# Antibody mutations against a Lachnospiraceae anti-sigma factor antagonist

The site on this Lachnospiraceae anti-sigma factor antagonist poses a problem of mixed chemistry: exposed hydrophobic side chains lie among acids and bases on a largely helical surface. An antibody Fv has to cover the former without stranding the latter. Every structure and binding outcome here is a prediction, with no experiment behind it.

Target sequence: MTVEKEQNGDTLIVKICGSVDANTANDLRSELIDEFDDVRLVHFNMKDMDYISSAGLRVILEVYQILEEKEGKLIIENVREEIRDIFELTGFPKYMEFRY

Starting Fv: VH: EVQLVESGGGVVQPGRSLRLSCAASEFTLSEYIMHWVRQAPGKGLEWVALILVRGGRKYYADSVKGRFTISRDNSKNTLYLQMNSLRAEDTAVYYCARKNEEYNILNGGMDVWGQGTTVTVSS VL: EIVMTQSPAFMSATPGDKVNISCKASQDIEEGVNWYQQKPGEAAIFIIQENYKLLPGISPRFSGSGYGTDFTLTINNIESEDAAYYFCLQANGYTFTFGGGTKVEIK

Predicted structure:
Amino acid sequence: MTVEKEQNGDTLIVKICGSVDANTANDLRSELIDEFDDVRLVHFNMKDMDYISSAGLRVILEVYQILEEKEGKLIIENVREEIRDIFELTGFPKYMEFRY
Amino acid sequence: EVQLVESGGGVVQPGRSLRLSCAASEFTLSEYIMHWVRQAPGKGLEWVALILVRGGRKYYADSVKGRFTISRDNSKNTLYLQMNSLRAEDTAVYYCARKNEEYNILNGGMDVWGQGTTVTVSS
Amino acid sequence: EIVMTQSPAFMSATPGDKVNISCKASQDIEEGVNWYQQKPGEAAIFIIQENYKLLPGISPRFSGSGYGTDFTLTINNIESEDAAYYFCLQANGYTFTFGGGTKVEIK
């Protein structure tokens, strides 16, 4: 699993590649948790993400909570069709913006 | 209060069809993942099917796949289970249930259940 | 499909005992186990969600433990009203699966 980050002003674009599971979720968390001081909008680009487990989903939730506390926004983009139902099963589309 | 009420159970012969209904009150059924669960006499609980919110994608237990169809009518706030090619082993009490989708619940169970409707498949 | 194997199928306990019920998943489900209680002739009651989360109104004598494939429901200081069937449910994926159940009797 790899993470690419690009910040432009108060917008952070995060590209997640590979699989986010119990073995890699802490790596994802470590890449993100200290990056939000000057950030108000985060885009997760999931085009190259193959899979996400509950451990990975909890990292996404933590990022969402941080942004909500500072009145920021989280946008999830390009989730592959094969894994979209994982997000549906969580109820995340009720709270987060998804762009397919 | 939030409620689910099943109906449409009865006694049918093997090979016949039956449609179960589940009326929801005090919540919008189309906003929740909905399930059917059954329990044969003297047996444990068996998950049967679910229907997702977005796109209406459906998933089934292997024991009913190809014979049962879960569906809903949002205008009537009602869930359905179409049961075709019924077998004796389909004899059970059938429950509809709502998945808990509260914030921070990722893999939660079903928090609202109906009272059940009985299906008996016998000659 | 993920298979959930409960053990024991049956147990007898004395009031005040600590009771453990095992549920094993055929593949890693992280914390995605849920527990239900069902008394004879009654509807099932949701008692523990996602292994650790006690439902409102459920006694803190009930608790869950484990992670991955091996899970335990613990009933501390068991009481006569706890006599019931107990079922685990996995909800980690596209299909859901109940365990076969454990009948607990109180002597």
């Amino acid at each position: 699993m790899t993470v690419e980050k690009e910040q432009n002003g108060d917008t952070l674009i995060v590209k997640i590649c590979g699989s986010v599971d119990a073995n890699t979720a802490n790596d994802l968390r470590s890449e993100l948790i200290d990056e939000f001081d000057d950030v108000r909008l985060v885009h997760f680009n999931m085009k190259d993400m193959d899979y996400i487990s509950s451990a990975g989903l909890r990292v996404i939730l933590e990022v969402y909570q941080i942004l909500e506390e500072k009145e920021g926004k989280l946008i999830i983009e390009n989730v592959r069709e094969e894994i979209r139902d994982i997000f549906e099963l969580t109820g995340f589309p009720k709270y987060m913006e998804f762009r397919y | 209060e939030v409620q689910l009420v099943e109906s449409g159970g009865g006694v049918v012969q093997p090979g016949r069809s039956l449609r179960l209904s589940c009326a929801a009150s005090e919540f919008t059924l189309s906003e929740y993942i909905m399930h059917w669960v059954r329990q044969a006499p003297g047996k444990g609980l068996e998950w049967v099917a679910l229907i997702l919110v977005r796109g209406g994608r459906k998933y089934y237990a292997d024991s009913v796949k190809g014979r049962f169809t879960i569906s809903r009518d949002n205008s009537k706030n009602t869930l359905y289970l179409q049961m075709n090619s019924l077998r004796a082993e389909d004899t059970a009490v059938y429950y509809c249930a709502r998945k808990n989708e509260e914030y921070n619940i990722l893999n939660g169970g079903m928090d609202v259940w109906g009272q059940g409707t009985t299906v008996t498949v016998s000659s | 499909e993920i298979v959930m194997t409960q053990s024991p199928a049956f147990m007898s306990a004395t009031p005040g005992d600590k009771v453990n019920i095992s549920c094993k998943a055929s593949q890693d489900i992280e914390e995605g186990v849920n527990w239900y209680q069902q008394k004879p002739g009654e509807a099932a009651i949701f008692i523990i969600q996602e292994n650790y989360k006690l439902l409102p109104g459920i006694s803190p004598r009930f608790s869950g433990s484990g992670y991955g494939t091996d899970f335990t429901l613990t009933i501390n200081n068991i009481e006569s009203e706890d006599a019931a069937y107990y079922f685990c449910l996995q909800a980690n994926g596209y299909t859901f699966t109940f365990g076969g159940g454990t009948k607990v009797e109180i002597k």

H: and L: mark heavy- and light-chain residues, numbered sequentially along each chain; unprefixed residues belong to the target. Each mutant is built on and compared with the incumbent, the best design so far.

## H:Y103K + L:Y94L

Introduced into the binder, H:Y103K + L:Y94L gives a predicted affinity that is improved. In CDR-H3, H:Tyr103 lies against Leu61, Tyr64, Gln65 and Tyr95. Lysine keeps the tyrosine contacts, hydrogen-bonds to Tyr64 and forms a salt bridge with Glu68. In CDR-L3, L:Leu94 covers Asp85, Ile86 and Leu89 as tyrosine does. The new charge pair plausibly helps, though neither mutation is tested alone. This mutant becomes the incumbent.

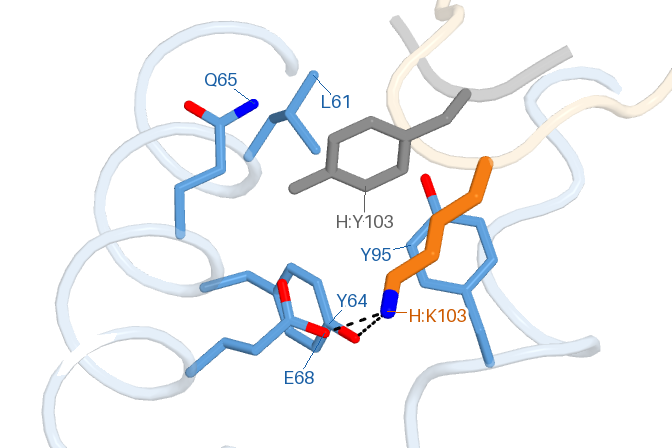
H:Y103K near Tyr64, Glu68 and Tyr95, with the old side chain gray, the new one orange and target residues blue. These views use one predicted model apiece and draw its polar contacts as dashes; the description keeps to bonds found in a majority of the models.

## H:R54Y + H:N107Y

What happens to predicted binding with H:R54Y + H:N107Y is that it stays put. In CDR-H2, H:Tyr54 trades arginine's contact with Tyr100 for Glu88 and Pro93, keeping the backbone hydrogen bond to Glu88. H:Tyr107 in CDR-H3 gains a hydrogen bond to Ser54 while L:Asn92 loses its own. The exchanges may cancel, and the incumbent stays.

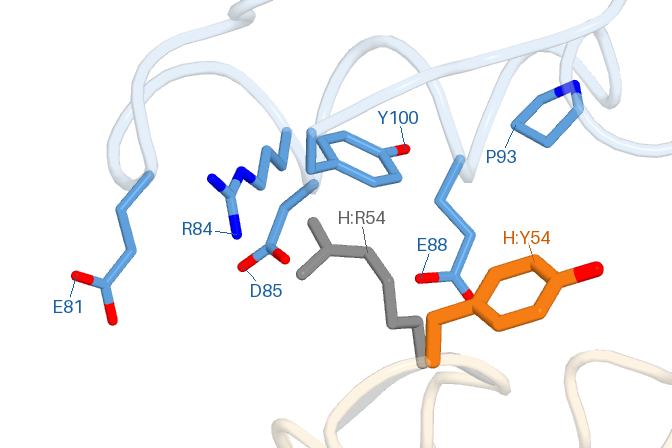
H:R54Y near Glu88, Pro93 and Tyr100.

## H:K103R + L:E31F + L:L94F

The modeled complex suggests that H:K103R + L:E31F + L:L94F, versus the incumbent, leaves binding about the same. H:Arg103 preserves the bonds to Tyr64 and Glu68, so either base seems suitable. In CDR-L1, L:Phe31 replaces a salt bridge to Arg58 with packing against Ser54 and Leu57. L:Phe94 meets the same residues as leucine. Nothing is carried forward.

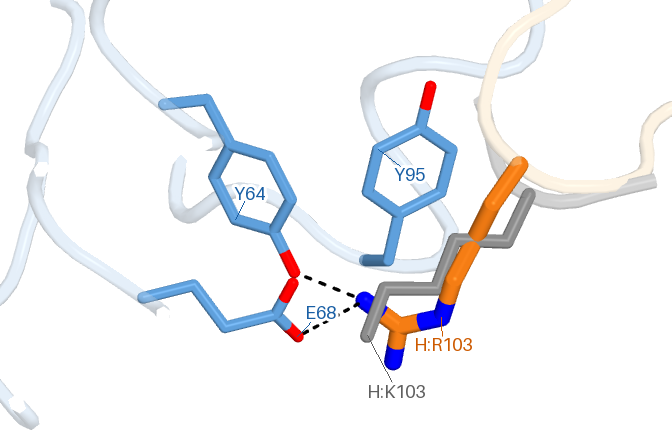
H:K103R with Tyr64, Glu68 and Tyr95.

## H:L106E + H:N107T

With H:L106E + H:N107T in CDR-H3, predicted affinity is severely compromised. H:Leu106 nestles among Ser54, Leu57, Arg58 and Phe92. Glutamate keeps only Arg58, forming a salt bridge as L:Glu31 loses its own, and H:Thr107 makes no lasting contact. Relocating a charge pair probably cannot repay the lost hydrophobic cover.

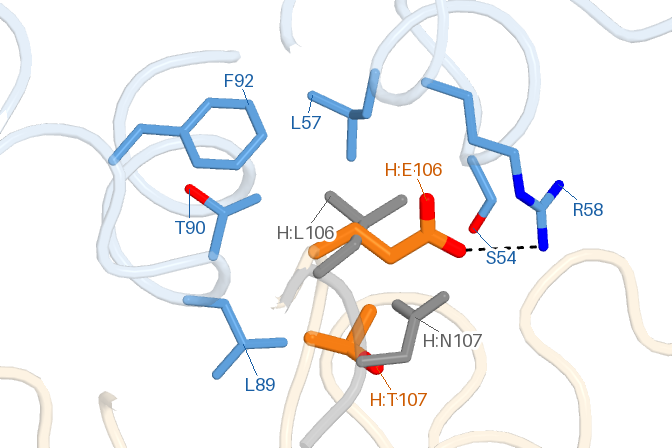
H:L106E + H:N107T near Ser54, Leu57, Arg58 and Phe92.

## L:E30T + L:E50D + L:G93I

With L:E30T + L:E50D + L:G93I, predicted binding goes down. In CDR-L1, L:Glu30 rests against Ser54 and Ala55 and hydrogen-bonds to the Ala55 backbone, whereas threonine only grazes Ser54. Neither acid at L:50 in CDR-L2 holds a contact, and L:Ile93 in CDR-L3 merely brushes Tyr51. Reduced contact at L:30 may contribute, but the cause is unresolved.

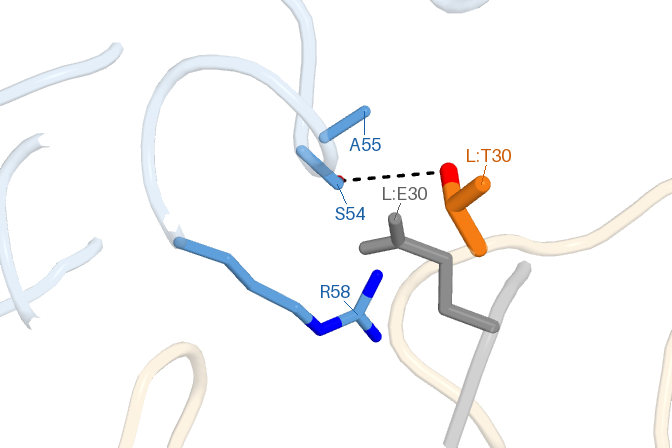
L:E30T with Ser54, Ala55 and Arg58.

## H:V53I + H:R54M + L:E30L

Modeling suggests that H:V53I + H:R54M + L:E30L does not appreciably change binding. Both CDR-H2 positions keep their hydrogen bonds to Glu88, which use the backbone and so can survive side-chain changes. H:Met54 leans on Glu88 instead of Tyr100. L:Leu30 still touches Ala55 without the hydrogen bond, suggesting that the acid is dispensable. The incumbent stays.

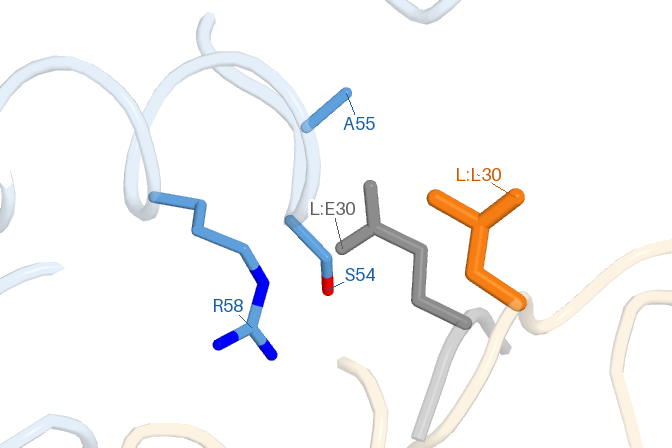
L:E30L with Ser54, Ala55 and Arg58.

## L:E30V + L:E31I + L:L94F

Introducing L:E30V + L:E31I + L:L94F gives a predicted affinity that is far lower, and no reliable bound arrangement emerges. The mutations remove both CDR-L1 acids, which contact Ala55 and Arg58, and enlarge the side chain beside Leu89. Each acid has been replaced separately in neutral mutants, one containing L:Phe94, so the combination or the particular branched residues may be responsible.

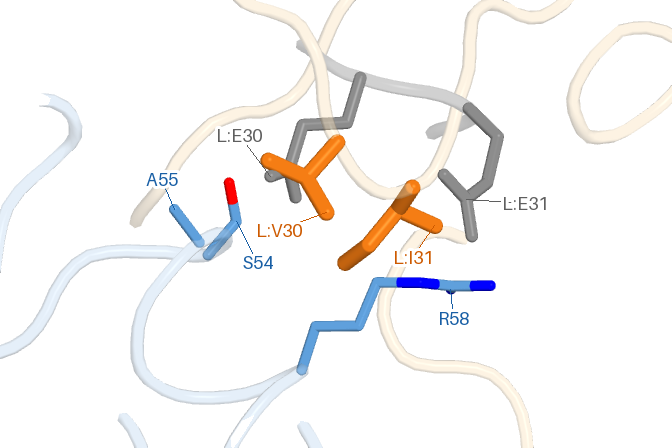
L:E30V + L:E31I with Ser54, Ala55 and Arg58.

## H:I33L + H:L52V + H:I105N

Under H:I33L + H:L52V + H:I105N, predicted binding falls sharply. In CDR-H1, H:Leu33 keeps isoleucine's contact with Leu89 but loses Glu88. The shorter H:Val52 in CDR-H2 scarcely reaches Asp85 and Glu88, and H:Asn105 in CDR-H3 loses a faint contact with Thr90. The H:Val53 bond to Glu88 also disappears. Shape seems to matter here, beyond hydrophobicity alone.

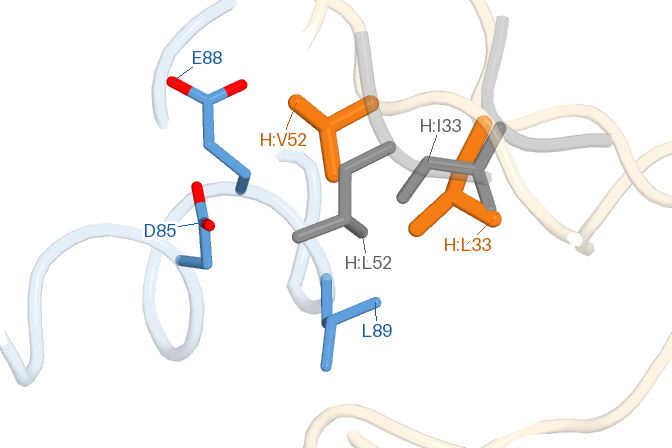
H:L52V + H:I33L with Asp85, Glu88 and Leu89.

## H:I33E + L:N92R

The model suggests that H:I33E + L:N92R greatly loosens binding, and it yields no trustworthy complex. H:Glu33 would put an acid where isoleucine meets Leu89 and the acidic Glu88. In CDR-L3, a bulky cation replaces L:Asn92, a hydrogen-bond partner of Ser54. Either could be disruptive.

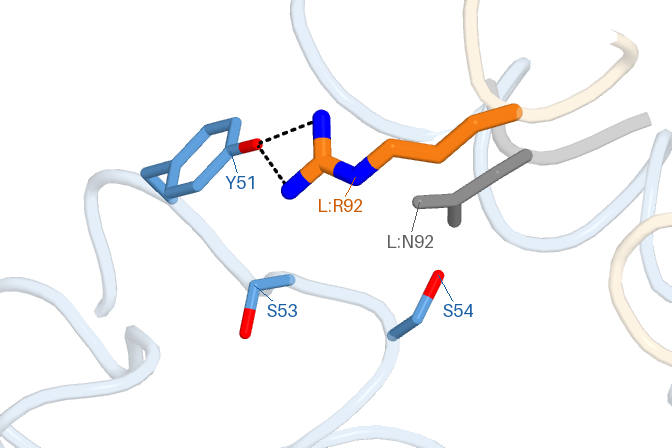
L:N92R with Tyr51, Ser53 and Ser54.

## H:L106E + L:F96V

Placed in the binder, H:L106E + L:F96V gives a predicted affinity that is badly compromised, with no dependable docking geometry. The pair charges the position facing Leu57 and Phe92 and shrinks a CDR-L3 side chain touching Leu89. Both mutants containing H:Glu106 fare very poorly, which implicates it without isolating it.

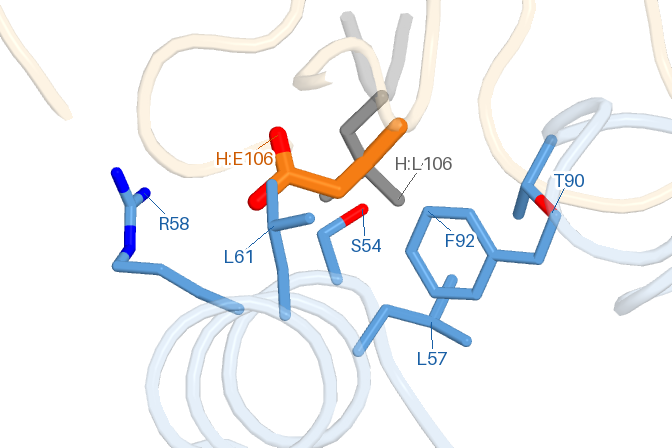
H:L106E near Leu57, Arg58, Leu61 and Phe92.

## H:N104Q + H:L106H

What happens to computed binding with H:N104Q + H:L106H is that it goes down. In CDR-H3, H:Asn104 hydrogen-bonds to Gln65 and, through its backbone, Tyr95; the longer glutamine lies against Leu61 instead. H:His106 bonds to Ser54 and touches Leu57 and Thr90, but gives up Arg58 and Phe92. H:Lys103 also loses Tyr64 and Glu68, suggesting a wider disturbance of the loop.

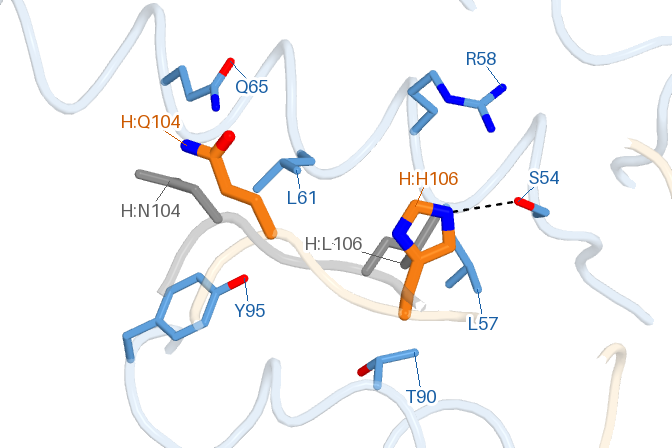
H:L106H + H:N104Q near Ser54, Leu57, Leu61, Gln65 and Tyr95.

## H:I33Q + H:L50F + H:N107D

The prediction is that H:I33Q + H:L50F + H:N107D, versus the incumbent, loosens binding drastically. No credible complex forms, so explanations are tentative. H:Gln33 brings a polar group toward Leu89, H:Phe50 in CDR-H2 may crowd that same residue, and H:Asp107 adds charge near Ser54.

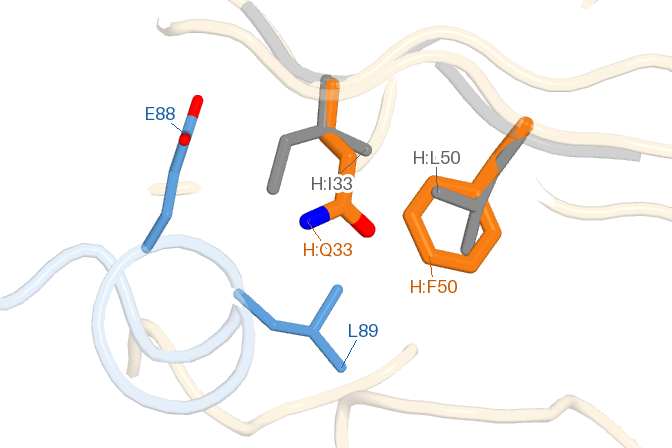
H:I33Q + H:L50F, laid onto the incumbent's pose, with Glu88 and Leu89.

## H:E101D + L:E30V + L:L94K

Introduced together, H:E101D + L:E30V + L:L94K gives a predicted affinity that is improved. H:Asp101 in CDR-H3 keeps the salt bridge to Lys94. L:Val30 loses Ala55 but retains Ser54 and makes a backbone hydrogen bond to Arg58, while L:Glu31 switches from Arg58 to Ser54. L:Lys94 touches Leu89 but no longer Asp85 or Ile86. These contacts do not clearly explain the gain, though they show that L:Val30 can be accommodated. This mutant becomes the incumbent.

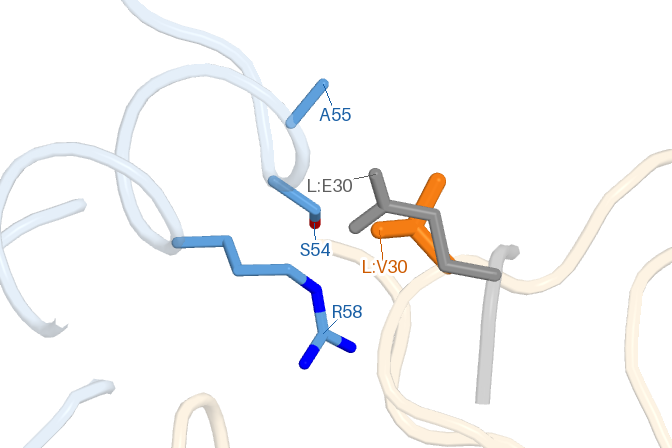
L:E30V with Ser54, Ala55 and Arg58.

## H:G55R + H:I105P + H:G108L

With H:G55R + H:I105P + H:G108L, predicted binding drops steeply and the Fv finds no convincing placement. H:Gly55 in CDR-H2 has no stable contact. In CDR-H3, H:Ile105 skims Leu61, Thr90, Phe92 and Tyr95, and H:Gly108 skims Leu89. Adding proline and removing glycines restricts the backbone, which may distort the loops.

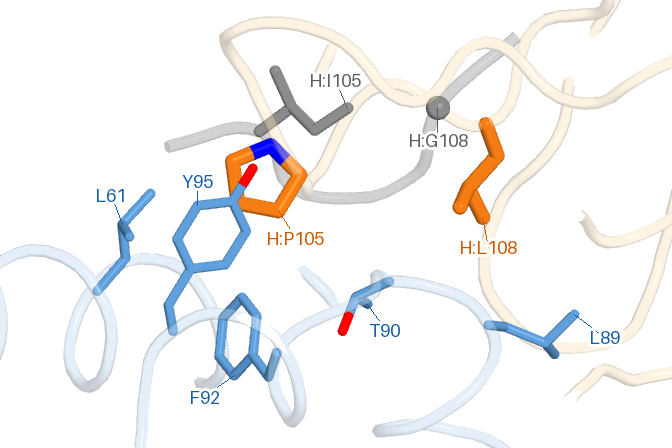
H:I105P + H:G108L near Leu61, Leu89, Phe92 and Tyr95.

## H:R54S + H:I105P + L:G32D

The modeled complex suggests that H:R54S + H:I105P + L:G32D weakens binding greatly. H:Ser54 keeps the backbone bond to Glu88 but loses Tyr100. In CDR-L1, L:Asp32 gains bonds to Ser54 and Arg58. H:Pro105 slips away from Phe92 and Tyr95, and neighboring H:Asn104 loses its hydrogen bonds, consistent with proline reshaping CDR-H3.

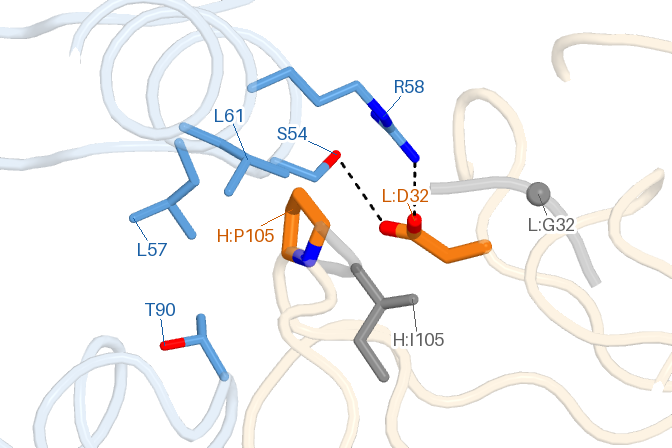
H:I105P + L:G32D near Ser54, Arg58, Leu61 and Thr90, with the old binder laid onto the new pose.

## H:L52K + H:L106F

Introducing H:L52K + H:L106F gives a predicted affinity that is heavily compromised. The Fv docks differently: H:Lys52 leaves Asp85, Glu88 and Leu89 for Asp34 and Asp37, while H:Phe106 leaves Leu57, Arg58 and Leu61 for Asp38, Val39, Arg40 and Lys70. The move suggests that the original site accommodates the added charge or bulk poorly.

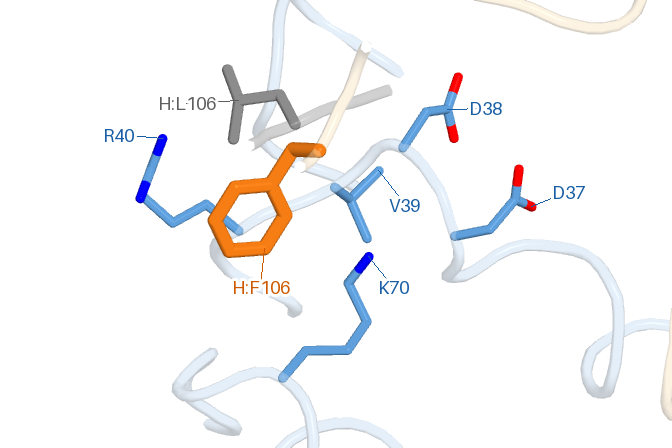
H:L106F with Asp38, Val39, Arg40 and Lys70, with the old binder laid onto the new pose.

## H:G55R + H:G108L + L:G32D

What happens to predicted binding with H:G55R + H:G108L + L:G32D is that it goes down. H:Arg55 pairs with Glu81, L:Asp32 bonds to Ser54 and Arg58, and H:Leu108 makes only glancing contacts around Thr90. However, H:Asn104 loses Gln65, and L:Val30 and L:Glu31 lose Ser54. New salt bridges apparently do not offset these losses or the cost of replacing glycines. The milder decline than in either H:Pro105 mutant adds suspicion to that proline.

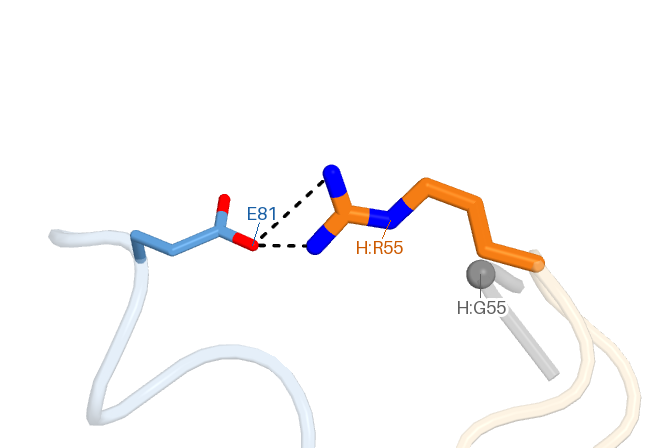
H:G55R with Glu81.

## What the target wants

The best design carries H:E101D + H:Y103K + L:E30V + L:Y94K. It is predicted to bind far better than the starting Fv, with moderate confidence in the modeled interface.

Final Fv: VH: EVQLVESGGGVVQPGRSLRLSCAASEFTLSEYIMHWVRQAPGKGLEWVALILVRGGRKYYADSVKGRFTISRDNSKNTLYLQMNSLRAEDTAVYYCARKNDEKNILNGGMDVWGQGTTVTVSS VL: EIVMTQSPAFMSATPGDKVNISCKASQDIVEGVNWYQQKPGEAAIFIIQENYKLLPGISPRFSGSGYGTDFTLTINNIESEDAAYYFCLQANGKTFTFGGGTKVEIK

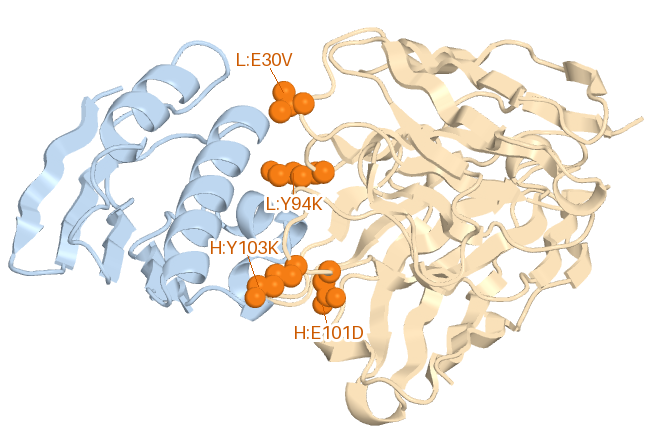
The final complex, with the target pale blue, the binder pale orange and side chains that differ from the start as orange spheres.

The predictions favor aliphatic side chains over the hydrophobic patches: H:Ile33 and H:Leu52 around Leu89, and H:Leu106 against Leu57, Arg58 and Leu61. Around these, they favor complementary charge and hydrogen bonding: a base at H:103 for Glu68, an acid at H:101 for Lys94, H:Asn104 for Gln65 and Tyr95, and the unmutated H:Arg57 and H:Tyr59 for Asp85. H:54, L:30 and L:94 accept more varied chemistry.

The predictions disfavor polar or reshaped replacements at H:33, H:52 and H:106, proline at H:105, and salt bridges gained at the expense of existing contacts. Because every mutant combines mutations, these preferences remain inferences.